# A nanobody against a Chromatiaceae YhcG N-terminal domain

The surface this nanobody covers is made of helices and an exposed loop, with acidic and basic side chains scattered among greasy patches. It belongs to a YhcG N-terminal domain-containing protein from Chromatiaceae. Nothing here is measured at the bench: every structure and every effect on binding is a model's prediction.

Target sequence: MSEPNDLNDAPDRLLGELRGMITDAREQLAQTANAALTMLYWNLGSRLHREILGEKRAEYGTQIVAAVGRQLSGWLGSAFSEENLWRMIQFAEAFSSKPRRLTRR

Starting nanobody: QVQLVESGGGLVQAGGSLRLSCAASGITLSSAINAWYRQDPGKQRALVARIFMYGSIYYDDSVKGRFTISRDNAKNTVHLQMNSLKPEDTAVYYCNAFDYREKTHYWGQGTQVTVSS

Folding the sequences together gives this model.
């Protein structure tokens, strides 16, 4: 059915298979990256939670998060702002055991 | 406007018990970090106990095993049960709430606890 010289238009079956392979790989990469970020945020939040939980001076304990947020956001970007660090602390307390790894098994 | 009101302080003999209460208005205590502090005259406020939004608790070593912090979310109150009281527990006790979104610590006026030997 196809013309002998239709190589400029890739076969629909081939294109569908290749597009599926690319889409599946991109989805799996995104899932792996999301799992890694989730664990990072949980670990950061957990460490900060531990620092604050027993801090004896009310204002100093909470100012530590502000100071860390200023330094981390300056070094590594706005994802590590004070506001986001507080969200990570809340996340870590809400899930006091580590989040499930987004891995097999 | 946020308001914290402590109650339950008083004079008690060593070995006795007291239950402090902190009633809050203008803030939901379950959404804040809550704590009890105490202050001797001329000294800085010292942490006694802290409870986080999901129930993680810290006690100062000097009160561990004798004091219990708790929160009643339905009544919007935080409590400090103080058992086996000692003269060194004599202080003004303050309720504290920290709202991380407003970056603000709220304090009550304090309640006096006096433990006589």
């Amino acid at each position: 059915m196809s013309e002998p010289n239709d190589l400029n238009d890739a076969p629909d079956r081939l294109l569908g298979e290749l597009r599926g392979m690319i889409t599946d790989a991109r989805e799996q990469l995104a899932q792996t990256a999301n799992a890694a970020l989730t664990m990072l945020y949980w670990n950061l939040g957990s460490r900060l939670h531990r620092e604050i939980l027993g801090e004896k001076r009310a204002e100093y304990g909470t100012q530590i998060v502000a100071a860390v947020g200023r330094q981390l956001s300056g070094w590594l970007g706005s994802a590590f702002s004070e506001e986001n660090l507080w969200r990570m602390i809340q996340f870590a307390e809400a899930f006091s055991s580590k989040p499930r790894r987004l891995t097999r098994r | 406007q946020v308001q914290l009101v402590e109650s339950g302080g008083g004079l008690v003999q060593a070995g006795g018990s007291l239950r402090l209460s902190c009633a809050a208005s203008g803030i939901t205590l379950s959404s804040a970090i809550n704590a009890w502090y105490r202050q001797d005259p001329g000294k800085q406020r010292a942490l006694v106990a802290r409870i986080f939004m999901y129930g993680s608790i810290y006690y100062d070593d000097s009160v561990k095993g004798r004091f219990t912090i708790s929160r009643d979310n339905a009544k919007n109150t935080v409590h400090l049960q103080m058992n086996s009281l000692k003269p060194e527990d004599t202080a003004v006790y303050y309720c504290n709430a920290f709202d991380y979104r407003e970056k603000t610590h709220y304090w009550g006026q304090g309640t006096q606890v006096t433990v006589s030997s």

Numbering runs sequentially along each chain, with no antibody scheme. The nanobody's CDR2 lies against target L53 and E93, its CDR3 reaches target W86, and its framework meets the target loop spanning G54 to E59. Substitutions are always in the nanobody, and each variant is compared with the parent, the best design so far.

## CDR3 beside target W86

Does F98S do anything to binding at all? Yes, it is predicted to strengthen it, and the variant becomes the parent. The phenylalanine rests on target T62 and W86, whereas serine only grazes A58. Nanobody Y54 gains packing on target Q90 and H105 on T62, but other CDR3 contacts go, so the contacts offer no clear explanation.

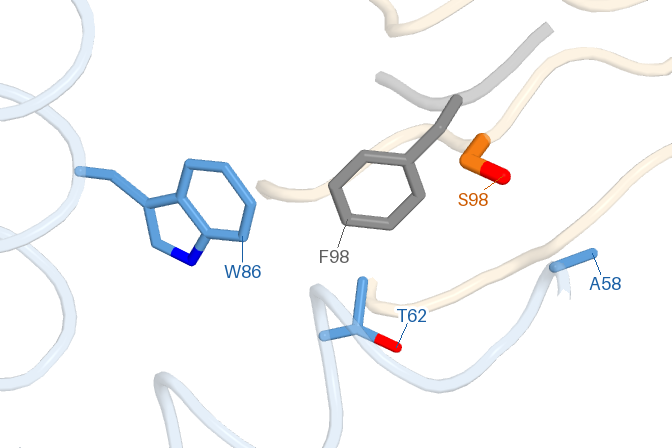
F98S near target A58, T62 and W86, with the old side chain gray, the new one orange and target residues blue. These views use one predicted model apiece and draw its polar contacts as dashes; the discussion ignores those that don't recur across predictions.

## CDR2 between the target loop and E93

Is R50N+G55H a better binder, a worse one, or equivalent? A far worse one, by prediction. Nanobody R50 hydrogen-bonds to the backbone of target L53 and E55, while the shorter asparagine just brushes the loop. H55 keeps glycine's backbone bond to target E93, making the lost arginine the likelier cause.

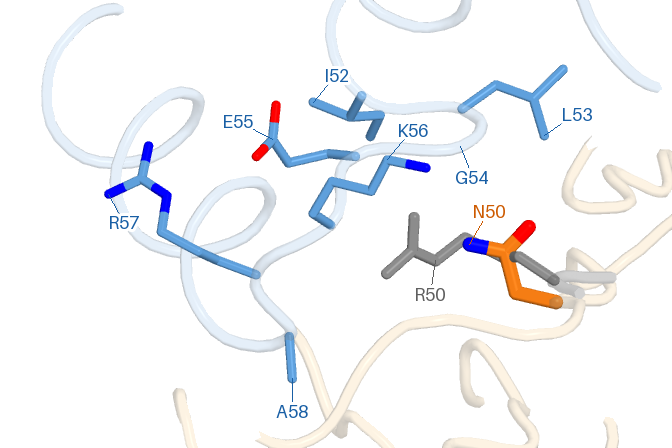
R50N beside the target stretch from I52 to A58.

Does I33R+R50Y+G55V raise binding? It doesn't; predicted binding falls sharply, with no reliable pose. In CDR1, a charge replaces the isoleucine lying on target W86. Tyrosine cannot reproduce arginine's array of hydrogen-bond donors, and valine restricts the backbone beside target E93. Any of these could be responsible.

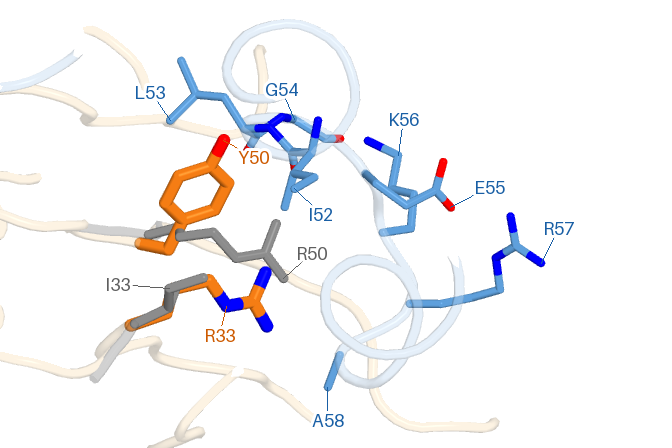
R50Y and I33R, overlaid on the parent's pose, with target I52 to A58.

Does S31D+Y54D+S98F weaken or strengthen binding? It is expected to weaken it greatly, leaving the binding position uncertain. Nanobody S31 has no steady contact, and F98 restores the starting residue. Y54D swaps a ring lying on target Q90, E93 and A94 for an acid, which E93 may repel.

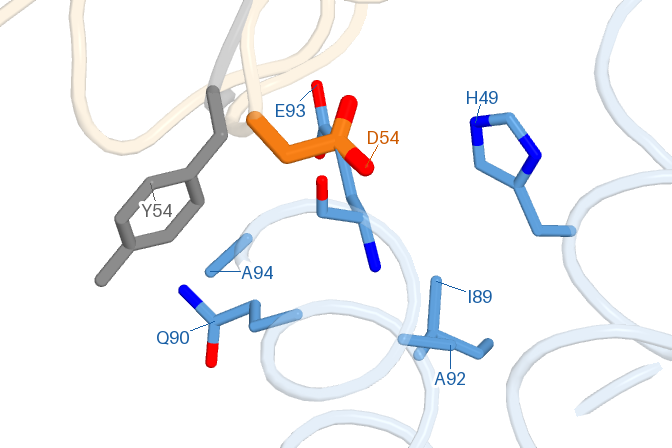
Y54D, overlaid on the parent's pose, near target Q90, E93 and A94.

Does F52W+S56N+K103N improve binding, or is it a liability? It is a severe predicted liability, and no dependable complex emerges. Tryptophan may overfill the space nanobody F52 occupies among target H49, I52, L53 and E93. The variant also replaces the serine that hydrogen-bonds to target H49 and E93, and the lysine paired with E82.

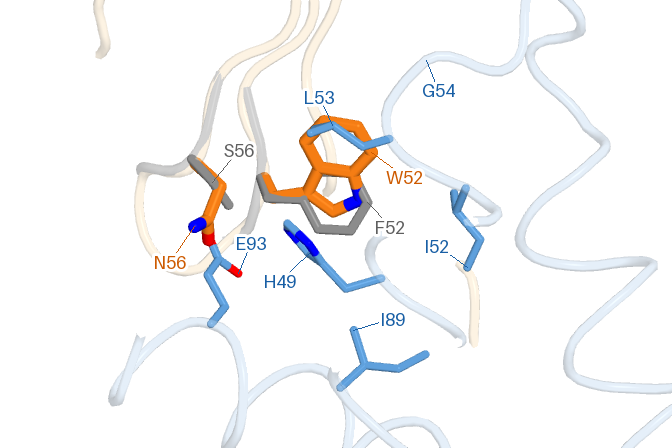
F52W and S56N, overlaid on the parent's pose, with target H49, I52, L53 and E93.

Does Y58N make any difference? Yes, it weakens modelled binding drastically, and the pose becomes uncertain. This CDR2 tyrosine covers target L53 and G54. Since it is the only substitution, the loss belongs to this position, probably because a small polar amide cannot replace a broad ring against leucine.

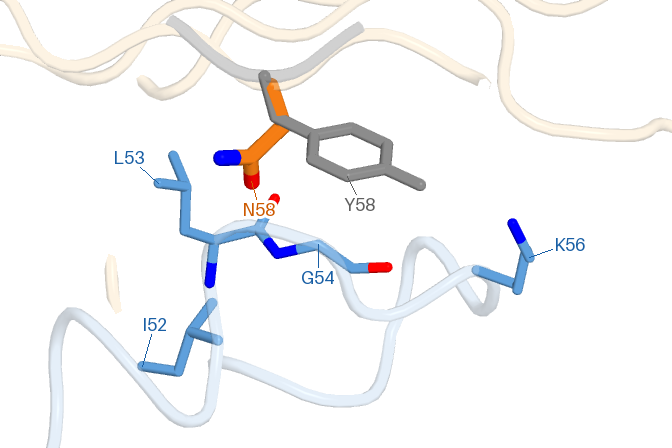
Y58N, overlaid on the parent's pose, beside target L53, G54 and K56.

## Along the target helix from E82 to E93

How does Y54G+Y100W compare with the parent? It is a better predicted binder, and both substitutions carry forward. Glycine gives up the tyrosine's packing but keeps its backbone bond to target E93. In CDR3, Y100 lies on target W86 and hydrogen-bonds to Q90, while tryptophan spreads across W86 and E83. The wider ring may help, though neither substitution is tested alone.

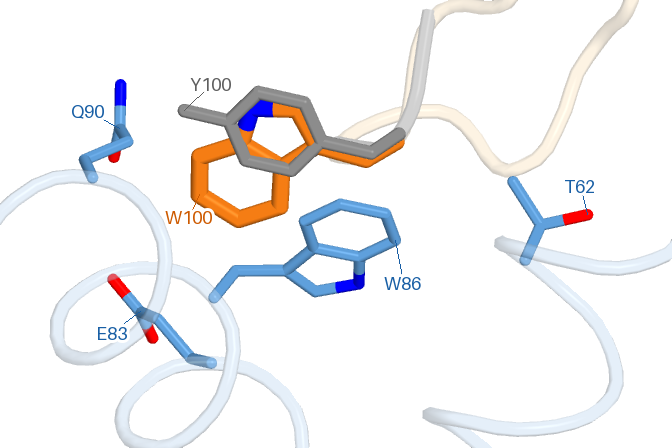
Y100W with target E83, W86 and Q90.

Will G54N+D99L+W100R raise binding? No, the model has it dropping steeply, without a trustworthy pose. Nanobody G54 binds through its backbone and D99 hardly reaches target T62. The most obvious cost is at position 100, where a ring lying on target W86 becomes a positive charge near R87.

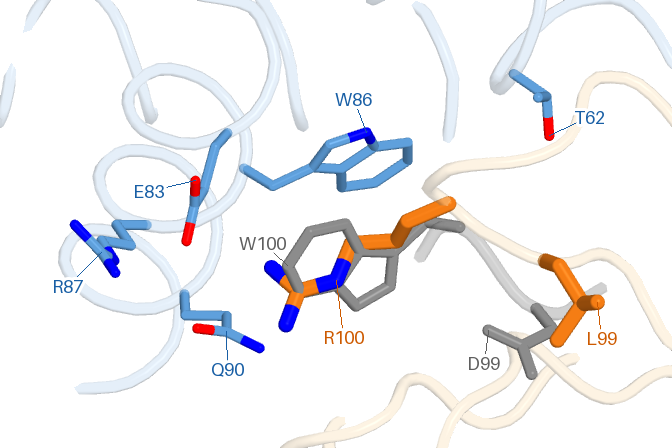
W100R and D99L with target T62, E83, W86 and R87.

Is binding weaker or stronger with G54Y+Y58T+N96D? Much weaker, the model predicts, and it cannot place the nanobody with confidence. Tyrosine at 54 is accommodated in earlier parents, and nanobody N96 only skims target A58. Suspicion falls on Y58T, which again removes the ring from target L53.

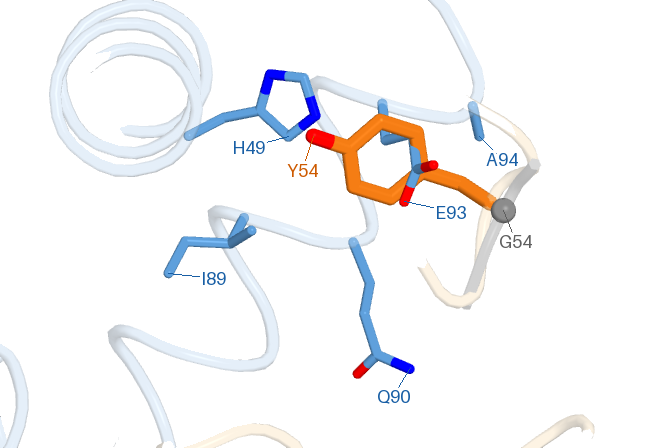
G54Y, overlaid on the parent's pose, near target Q90, E93 and A94.

Is M53S+S98F+H105Y a help or a liability? A major liability in the model, with no convincing pose. Serine is too short to copy nanobody M53's packing on target W86 and Q90. H105 lies on target E59 and hydrogen-bonds to T62, and a larger tyrosine might not fit there alongside the restored F98.

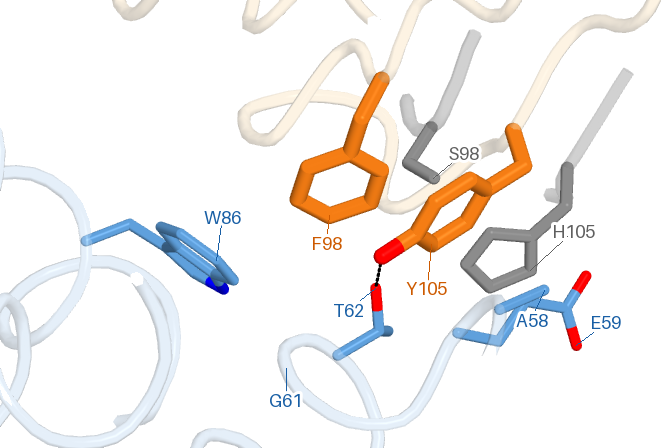
H105Y and S98F with target A58, E59, T62 and W86.

Does S98F+K103S affect binding? Yes, it is predicted to weaken it. Phenylalanine regains target T62 and W86, but nanobody M53 loses its packing on W86, and H105 on T62. At 103, the salt bridge to target E82 becomes a hydrogen bond. Either the lost charge pairing or the rearrangement could explain the decline.

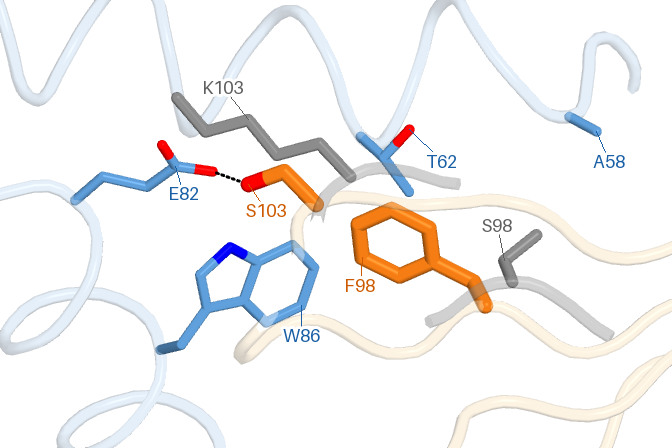
S98F and K103S with target T62, E82 and W86.

## The patch around target L53

Is F52I+Y58S better, worse or about the same? Far worse by computation, with no well-defined complex. Nanobody F52 touches target H49, I52, L53, I89 and E93, and Y58 also covers L53. A shorter, branched isoleucine and a tiny serine probably leave much of this greasy patch bare.

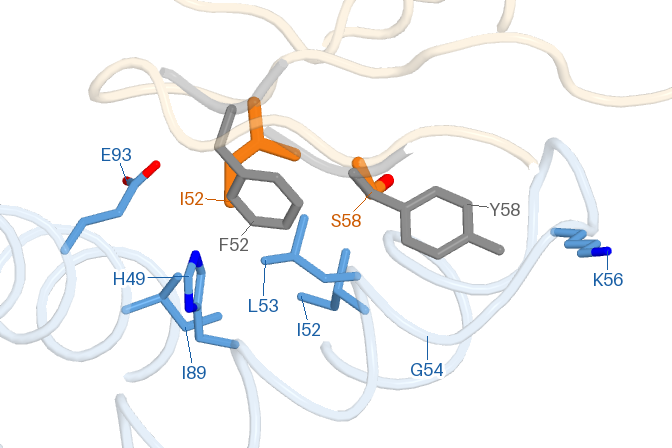
F52I and Y58S around target H49, I52, L53 and I89.

Can S56K+I57Y+Y58H raise binding? It doesn't; the prediction is a large fall. Lysine keeps the backbone bond to target E93 but loses serine's side-chain hydrogen bonds to H49 and E93, and forms no salt bridge in return. Position 57 remains marginal. Histidine still lies on target L53 and G54, though its smaller, more polar ring may suit them less.

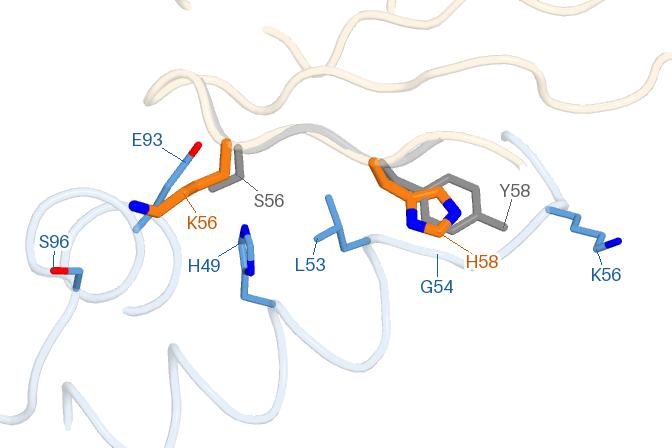
S56K and Y58H with target H49, L53, G54 and E93.

Does F52M+Y58F+S98F weaken or strengthen binding? It strengthens predicted binding, and this variant takes over as parent. Flexible methionine keeps target H49, I52 and L53 while releasing I89 and E93. F58 covers L53 and G54 without a hydroxyl, and F98 returns to T62 and W86.

Nanobody R50 adds packing on target L53 and a bond to the I52 backbone, and W100 reaches R87, although framework Y37 loses its hydrogen bonds to the target loop. A snugger fit around L53 is plausible, but the credit cannot be divided among the substitutions.

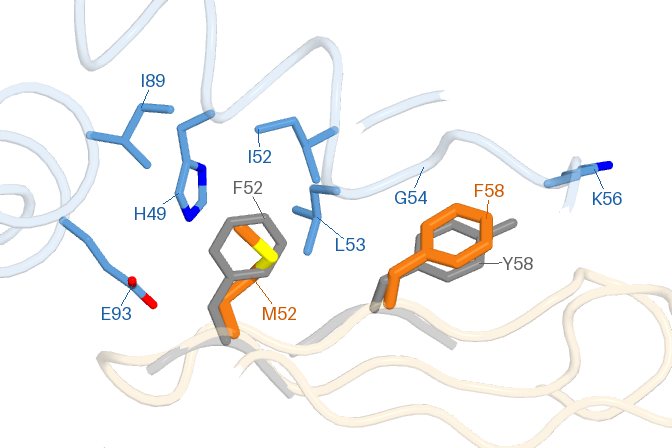
F52M and Y58F around target H49, I52, L53 and G54.

## The target loop and the flanking helices

Is G55D+R101H+H105R an improvement or a liability? A predicted liability. Histidine eases the like-charge encounter between nanobody R101 and target R87, and R105 forms a salt bridge with target E59. However, position 105 lets go of T62, nanobody W100 and W107 lose hydrogen bonds, and D55 puts an acid beside target E93. These costs seem to outweigh the charge gains.

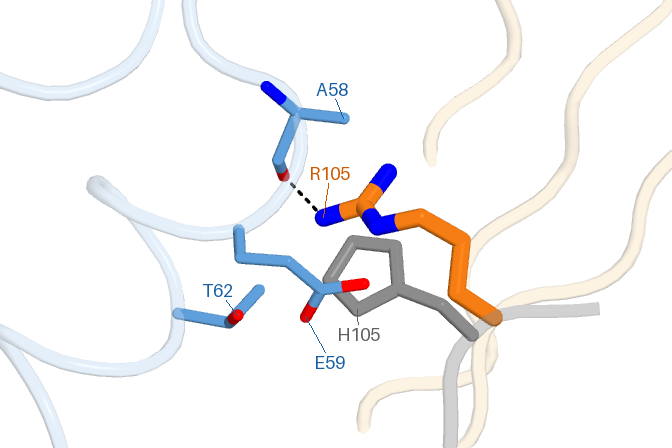
H105R with target A58, E59 and T62.

Does R50W+G55K change binding? Yes, it is expected to weaken it severely, and no credible pose remains. Nanobody R50 bonds to the backbone of target I52, L53 and E55, which a rigid tryptophan is ill-equipped to do. The glycine next to target E93 is replaced too, so the effects are entangled.

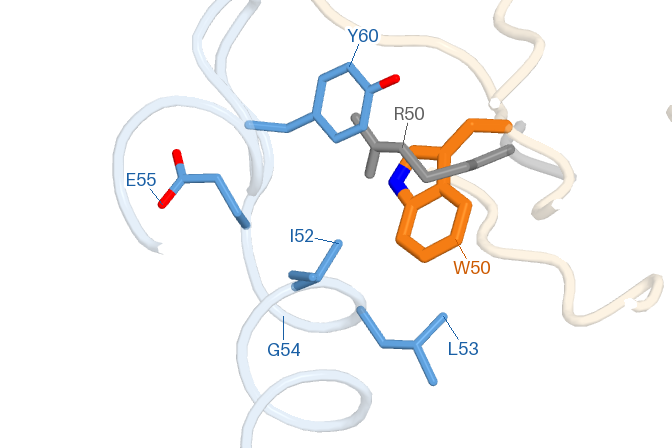
R50W beside target I52, L53, G54 and E55.

Does G55M+S56Y+R101K make a better, worse or equivalent binder? A much worse one in the model, which cannot settle on a pose. R101K keeps a positive charge near target R87. The other substitutions put bulk where small residues hold target E93 closely, and may crowd that turn.

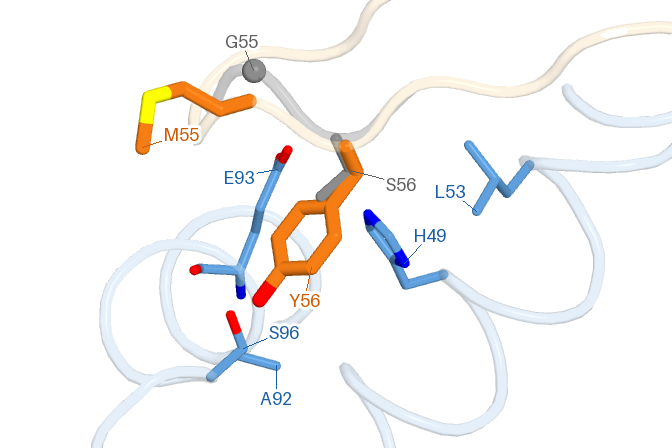
S56Y and G55M, overlaid on the parent's pose, near target H49 and E93.

Does binding rise with G55S+I57N+F98Y? No, it is predicted to fall. Serine keeps the backbone bond to target E93, asparagine remains at the fringe of L53, and tyrosine still lies on T62 and W86. Nanobody H105 loses packing on target T62, and W107 its bond to E59, but these small shifts identify no culprit.

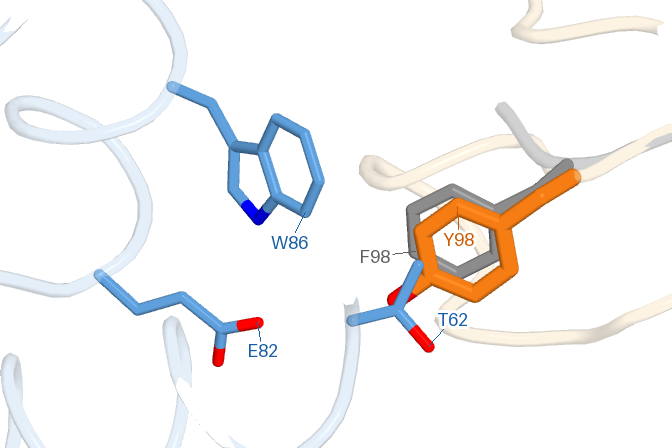
F98Y with target T62, E82 and W86.

Does F58N weaken or strengthen binding? It weakens computed binding greatly. Asparagine still touches target L53 but leaves G54. Nanobody R50 loses its grip on L53, and M52 its contact with H49, despite some added CDR3 packing. The ring appears to support its neighbours as well as covering the target.

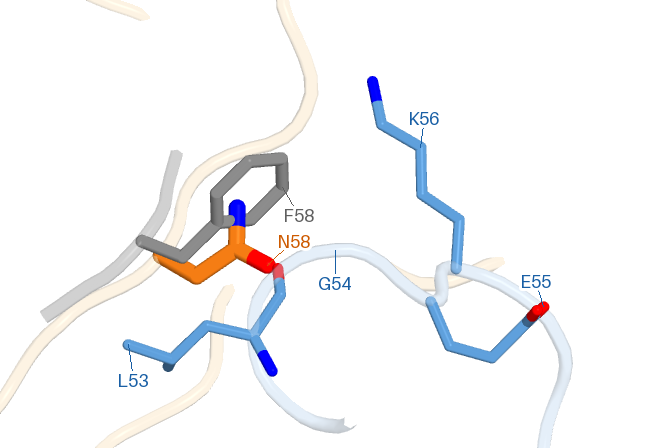
F58N with target L53, G54, E55 and K56.

## What this target wants from a binder

The best design carries F52M+Y54G+Y58F+Y100W, with position 98 back at its original phenylalanine. It has a confidently modelled interface and is predicted to bind far better than the starting nanobody.

Final nanobody: QVQLVESGGGLVQAGGSLRLSCAASGITLSSAINAWYRQDPGKQRALVARIMMGGSIFYDDSVKGRFTISRDNAKNTVHLQMNSLKPEDTAVYYCNAFDWREKTHYWGQGTQVTVSS

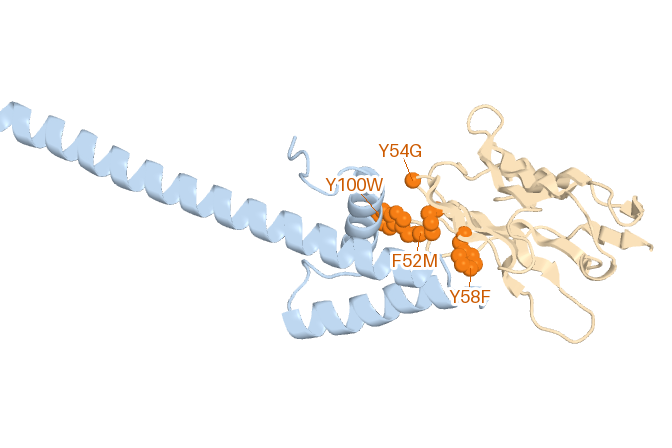
The final complex, with the target pale blue, the nanobody pale orange and side chains that differ from the start as orange spheres.

The predictions most clearly favor phenylalanine or tyrosine at nanobody position 58, covering target L53 and G54. Asparagine alone is very costly there in two different parents. Beside it, they favor arginine at 50 to bond with the target backbone, and methionine or phenylalanine at 52 to fill the greasy patch.

Against target E93, the preference is for a compact turn, with G55, S56 and optionally glycine at 54. Every variant replacing nanobody R50, G55 or S56 fares worse, though always with other substitutions present.

Around target W86, the best design uses hydrophobic I33, M53 and W100. Position 98 appears to depend on context, since serine and phenylalanine each feature in an improvement. At the edges, the predictions favor keeping nanobody K103 paired with target E82, and H105 on T62.

They argue against small polar residues over target L53, and against bulky or acidic ones in the turn beside E93. They also give little reason to add a salt bridge at the expense of existing packing and hydrogen bonds.